Nanobody designs against an actinomycete cupin domain-containing protein

The target was a cupin domain-containing protein from Actinomycetes.

Target sequence: MAQISQWNPENTVPTTDEVDKDTVLEGDPKQESVIQWRSPDNTVVAGIFRSTVGKFTFSQVGDESTIVRKGRVIVTAEDGSSVDCRPGDVMNISRDATCVFDVLEDLEDYFVISNPDGVAL

Starting nanobody binder, numbered sequentially along the chain: EVQLVESGGGLVQPGGSLRLSCTASGMSFLFAKFGWYRQAPGNQRELAATINFQDKAKYADSVKGRFTISRDKNTVYLQMNSLKPEDTAVYYCHLRLHTPQGFIYDYWGQGTQVTVSS

All structures and binding outcomes here were computed predictions, not laboratory measurements.

Against the target, the Pro100Trp variant was predicted to perform far worse than the starting design. Pro100, in the binder's CDR3, had rested against target Phe58, Gln60 and Phe101. With tryptophan, the binder could not be placed reliably, perhaps because the broad, rigid ring did not fit there. The substitution was dropped.

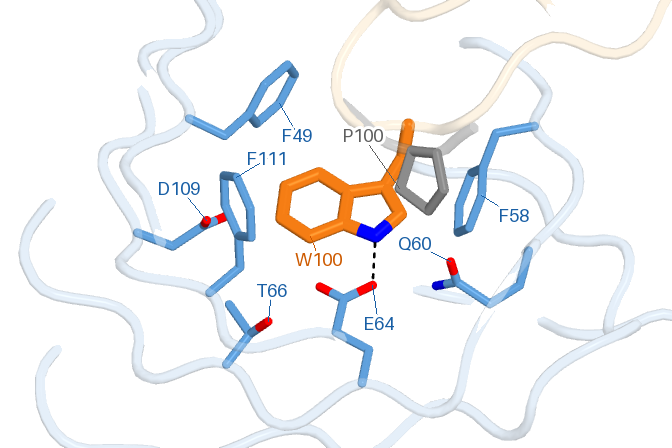
Pro100Trp with target Phe58, Gln60 and Glu64, showing the old side chain in gray, the new one in orange and target residues in blue. Dashes in these pictures mark polar contacts in a single prediction; the text follows the consensus of the predictions, so the two can differ.

According to the prediction, the Leu97Val variant bound worse than the best design so far, still the starting one. Leu97 in CDR3 had lain against Ser59 on a target strand. The shorter, beta-branched valine may have lost that contact or strained the loop, but its position was uncertain. Leucine stayed.

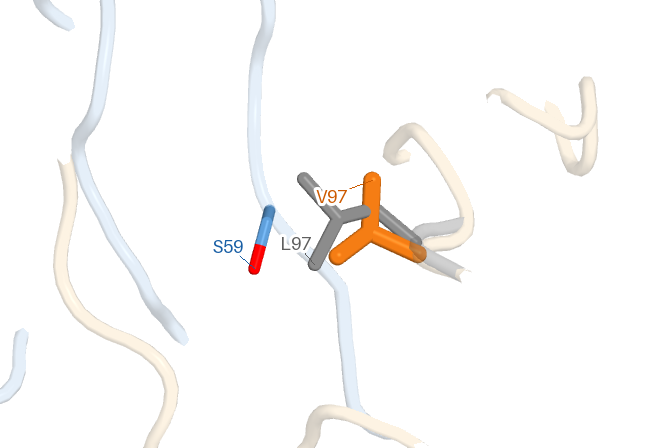
Leu97Val with target Ser59.

The Asn52Lys/Gln54Val variant was expected to bind far less avidly than the best design so far. In CDR2, Asn52 had hydrogen-bonded to Asp22 on a target helix, while Gln54 only grazed target Leu25. No dependable binding arrangement emerged. Losing the short polar contact at position 52 was a plausible cause, though it was not tested alone, and neither substitution was kept.

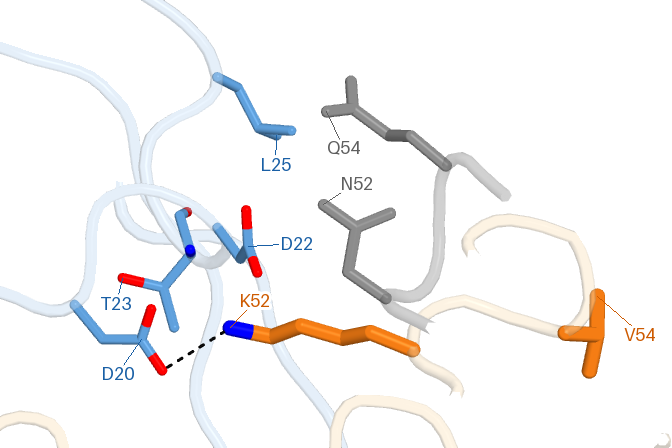
Asn52Lys/Gln54Val with target Asp22, Thr23 and Leu25.

Against the target, Gly102Arg was predicted to perform worse than the best design so far. Gly102 in CDR3 had made no consistent contact, and the variant had no well-defined placement, so contacts offered no explanation. Glycine, which was retained, allows backbone angles that other residues resist, and the loop may have needed them.

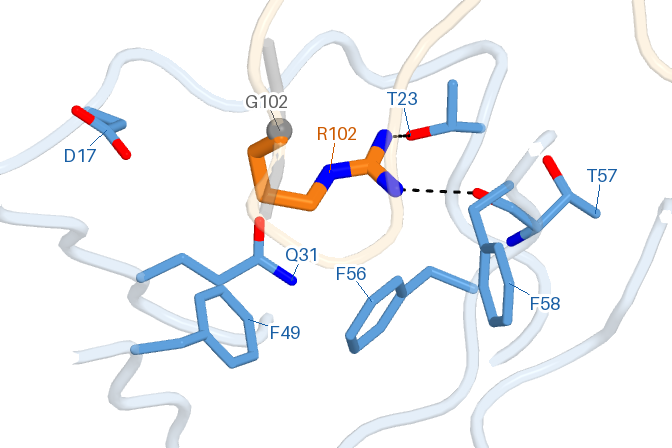
Gly102Arg with target Asp17, Gln31 and Phe56.

According to the prediction, Leu97Gln/Gly102Asn bound far worse than the best design so far. It replaced both the leucine beside target Ser59 and the CDR3 glycine with polar amides, and the complex could not be modelled with confidence. The result agreed with the earlier substitutions at these positions, although the blame could not be divided. Both were discarded.

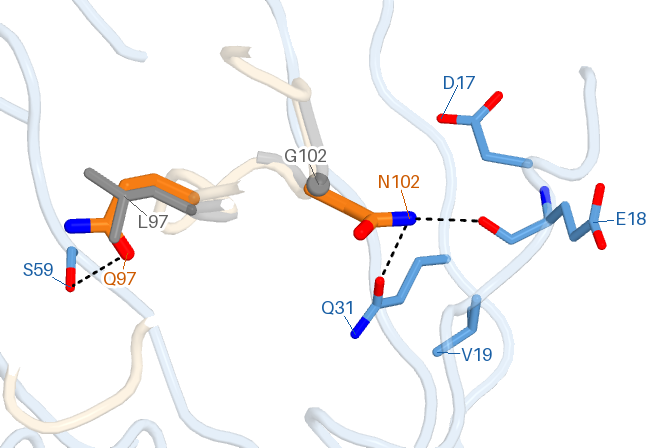
Leu97Gln/Gly102Asn with target Asp17, Gln31 and Ser59.

The Phe103Arg variant was predicted to bind far less avidly than the best design so far. The ring of Phe103 in CDR3 had sat against target Ser33, Ile35 and Leu121, a largely nonpolar patch. The variant found no reliable position on the target, possibly because that patch offered little to offset a charge. Phenylalanine remained.

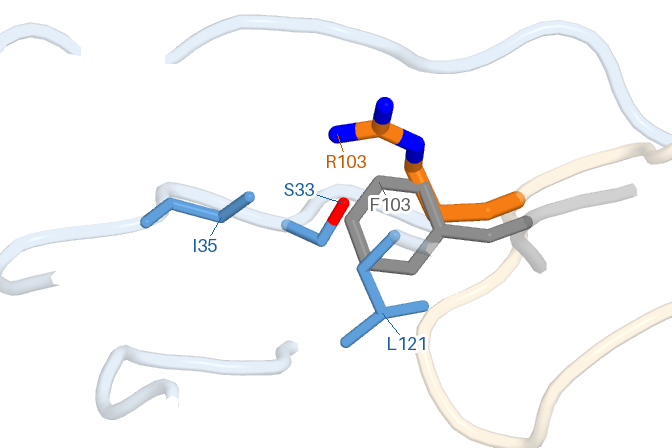
Phe103Arg with target Ser33, Ile35 and Leu121.

Against the target, Pro100Arg was predicted to perform better than the best design so far, and it took that place. Like proline, arginine touched target Phe58 and Phe101, but it also reached Phe49 and formed salt bridges with Glu64 and Asp109. Binder Thr99 gained contact with target Val61 and Leu121, while binder Gln101 lost its contact with Phe49 and its hydrogen bond to Glu64. Unlike tryptophan, a slender, flexible chain could apparently pass the aromatic rings and bring a positive charge to the acids.

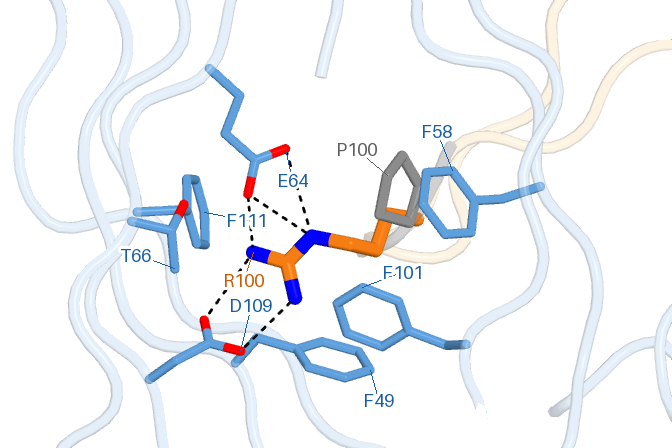
Pro100Arg with target Phe49, Phe58, Glu64, Phe101 and Asp109.

According to the prediction, His98Asn/Thr99Ser bound better than the best design so far, and both CDR3 substitutions were carried forward alongside Arg100. Asn98 kept the histidine's hydrogen bond to target Asp20, its contact with Thr23 and its backbone pairing with Ser59. Ser99 only brushed target Val61 and Leu121, where threonine had sat firmly, and binder Met27, Leu30 and Leu97 also lost contacts. The contacts did not explain the gain, and neither substitution could be credited alone.

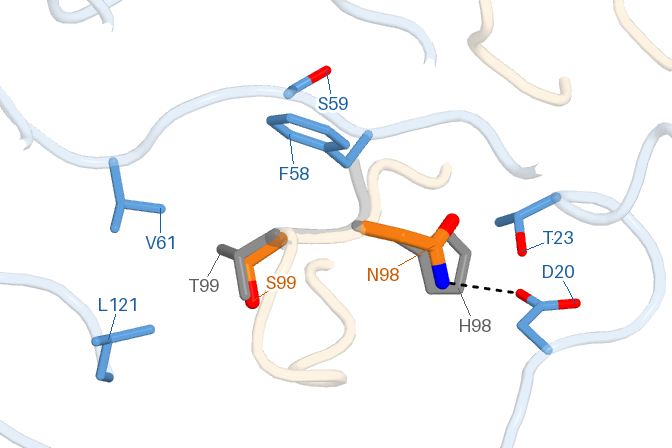
His98Asn/Thr99Ser with target Asp20, Thr23, Ser59, Val61 and Leu121.

The Phe31Tyr/Phe53Asp variant was expected to bind less avidly than the best design so far. In CDR1, Tyr31 preserved the phenylalanine's contacts with the target strand residues Thr57, Thr98, Cys99 and Val100. In CDR2, Asp53 hydrogen-bonded to target Thr57 but gave up the ring's packing against Thr57 and Leu25. Binder Asn98 also switched its hydrogen bond from target Asp20 to the Thr57 backbone. Exchanging a ring for a negative charge on this acidic target seemed the likelier cost, but the pair was tested and dropped together.

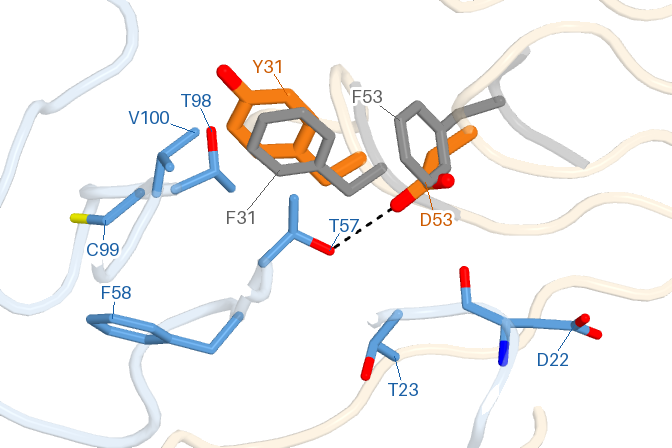
Phe31Tyr/Phe53Asp with target Thr57, Thr98, Cys99 and Val100.

Against the target, Arg100Lys/Tyr105Asp was predicted to perform far worse than the best design so far and was set aside. Lys100 reproduced arginine's aromatic contacts and its salt bridges to target Glu64 and Asp109. Further along CDR3, Tyr105 had covered the target loop residues Val61 and Ala120 and hydrogen-bonded to the Ala120 backbone, whereas Asp105 made no lasting contact. This pointed to the missing tyrosine, without proving that lysine was harmless.

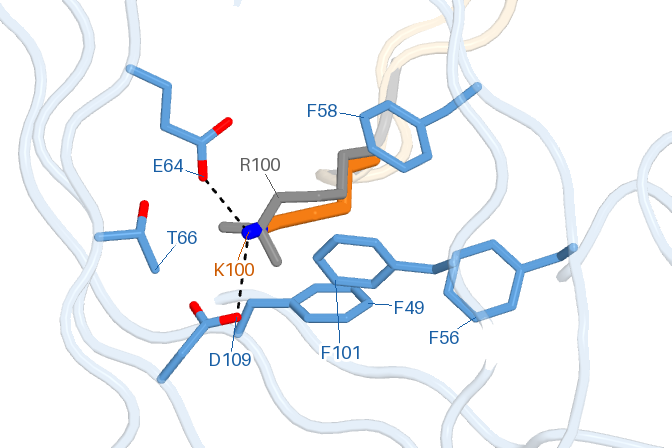
Arg100Lys with target Phe49, Phe58, Glu64 and Asp109.

According to the prediction, Leu30Gln/Gln101Leu bound worse than the best design so far. In CDR1, Gln30 stayed against target Glu78, as leucine had, and added contact and a hydrogen bond with target Thr98. In CDR3, Leu101 still touched target Phe111 and Leu121 and reached Phe49, but the backbone hydrogen bonds that Gln101 had made with target Thr16 and Ser33 disappeared. Their loss may have outweighed the new contacts. Neither substitution was isolated or kept.

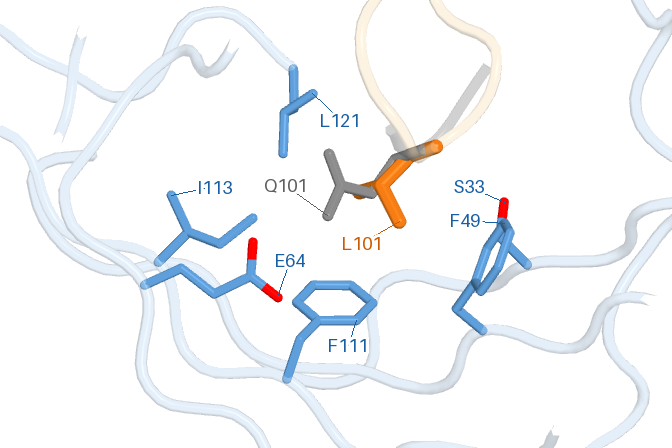
Gln101Leu with target Ser33, Phe49, Phe111 and Leu121.

The Lys33Tyr variant was predicted to bind less avidly than the best design so far. Lys33 in CDR1 had formed a salt bridge with target Asp22. Tyrosine still touched that aspartate but could not pair with its charge, suggesting that filling the space was not enough. Lysine was retained.

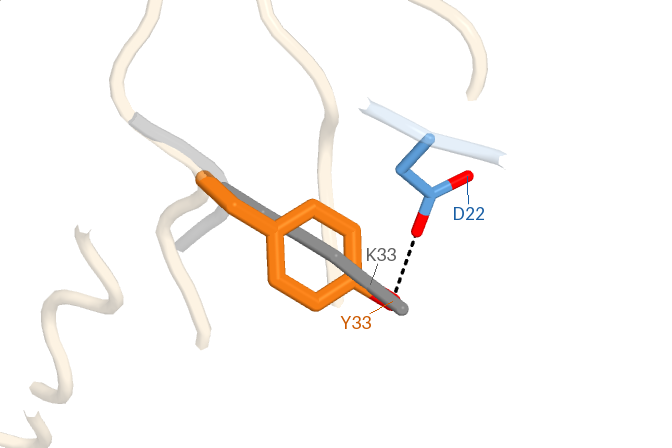
Lys33Tyr with target Asp22.

Against the target, Asp55Gly/Asn98Asp was predicted to perform worse than the best design so far and was not kept. Position 55 in CDR2 made no regular target contact as either aspartate or glycine. Asp98 preserved the backbone pairing with target Ser59, but replaced a hydrogen bond to target Asp20 with a negative charge close beside it. Repulsion was a plausible cause, even though binder Lys33 gained a salt bridge to Asp20. An effect of Gly55 on its loop could not be excluded.

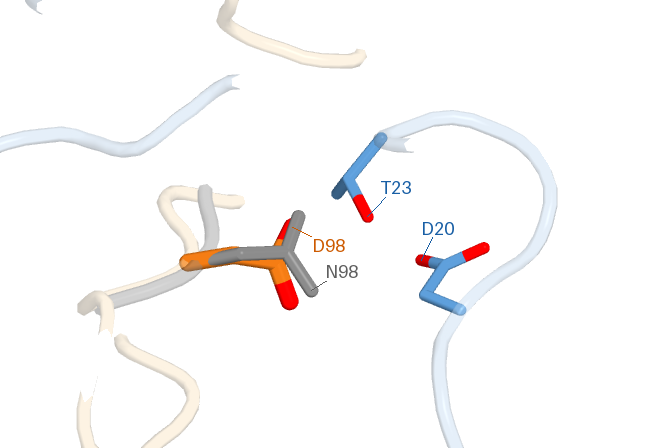
Asn98Asp with target Asp20 and Thr23.

According to the prediction, Ser28Gly/Gln101Arg bound far worse than the best design so far. Ser28 in CDR1 had hydrogen-bonded to target Glu78 and Thr98, and Gln101 had nestled against target Ser33, Phe111 and Leu121. The variant's placement was too uncertain to interpret. A second arginine beside Arg100 may have crowded the site, or glycine may have loosened CDR1. Both were dropped.

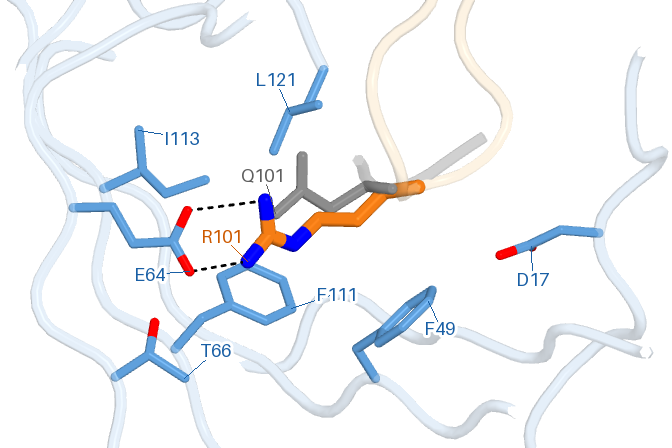
Gln101Arg with target Phe49, Glu64, Phe111 and Leu121.

The Leu30Arg variant was expected to bind more avidly than the best design so far, and it replaced that design. Arginine kept leucine's contact with target Glu78, reached target Thr98 and hydrogen-bonded to its backbone. Elsewhere, binder Lys33 gained a salt bridge to target Asp20, Ser28 lost its hydrogen bonds, and Asn98 exchanged its bond to Asp20 for one to the target Thr57 backbone. Arginine's reach and hydrogen-bond donors probably helped. Its charge may also have suited Glu78, although no salt bridge appeared there.

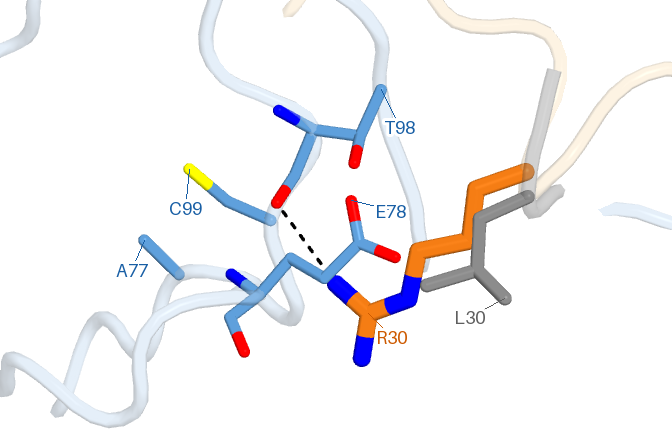
Leu30Arg with target Glu78 and Thr98.

Against the target, Arg30Tyr was predicted to perform worse than the best design so far. Tyrosine touched target Glu78 but lost both the contact and the backbone hydrogen bond with target Thr98, and binder Asn52 let go of target Asp22. Like leucine, the stiff ring appeared less able to span Glu78 and Thr98 than a flexible polar chain. Arginine stayed.

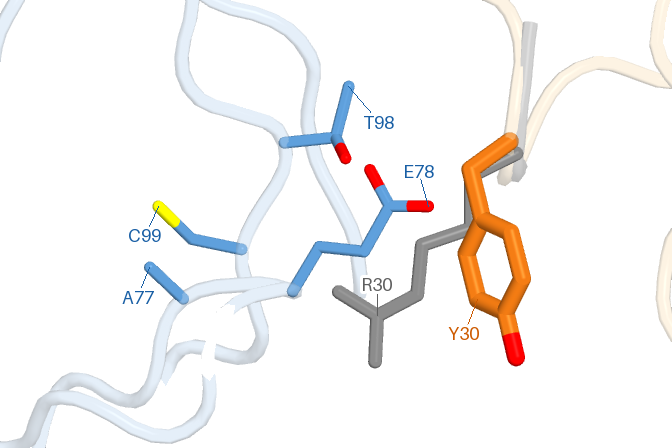
Arg30Tyr with target Glu78 and Thr98.

According to the prediction, Ser28Gly/Phe31Gln bound far worse than the best design so far. Ser28 had by now only skimmed the target, and Gly28 made no stable contact. Gln31 still touched target Thr98 and gained a backbone hydrogen bond with Ser59, but lost the ring's contacts with Thr57 and Cys99. The binder shifted, and Arg30 came away from target Glu78 and Thr98. This suggested that Phe31 had anchored CDR1, though Gly28 could have contributed. Neither substitution was kept.

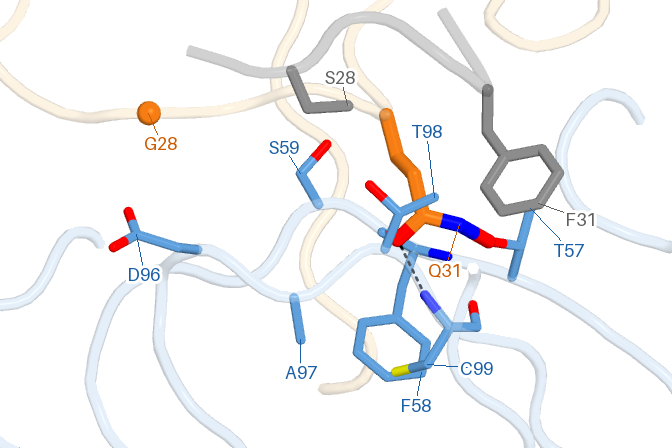
Ser28Gly/Phe31Gln with target Thr57, Ser59, Thr98 and Cys99.

The best design overall was Leu30Arg/His98Asn/Thr99Ser/Pro100Arg. It was predicted to bind far better than the starting design, with a confidently modelled interface.

Final sequence: EVQLVESGGGLVQPGGSLRLSCTASGMSFRFAKFGWYRQAPGNQRELAATINFQDKAKYADSVKGRFTISRDKNTVYLQMNSLKPEDTAVYYCHLRLNSRQGFIYDYWGQGTQVTVSS

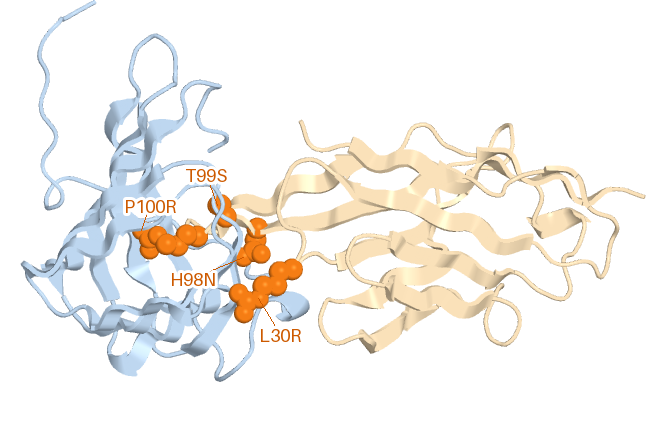
The whole final complex, with the target in pale blue, the binder in pale orange and the side chains that differ from the start as orange spheres.

The predictions favored a binder that met the target's acids with positive or hydrogen-bonding side chains. Position 100 was best served by arginine, long enough to pass target Phe58 and Phe101 and pair with Glu64 and Asp109. Arginine was also preferred at position 30, spanning target Glu78 and Thr98. Around target Asp20 and Asp22, the best design used Lys33 and the unchanged Arg96 for salt bridges and Asn52 for a hydrogen bond. Nearby, neutral Asn98, introduced together with Ser99, maintained the backbone pairing with target Ser59.

The predictions also favored keeping aromatic rings on the less polar surfaces: binder Phe31 on target Thr57, Thr98 and Cys99, Phe53 on Leu25 and Thr57, Phe103 on Ile35 and Leu121, and Tyr105 on Val61 and Ala120. Of these, only Phe103 was tested alone. Within CDR3, they supported retaining Leu97, Gly102 and, less directly, Gln101. They argued against bulky rings at positions 30, 33 and 100, a negative charge beside target Asp20, and charged or small polar replacements for the aromatic contacts. Added positive charge was not favored everywhere, since arginine at 102 or 103 weakened predicted binding.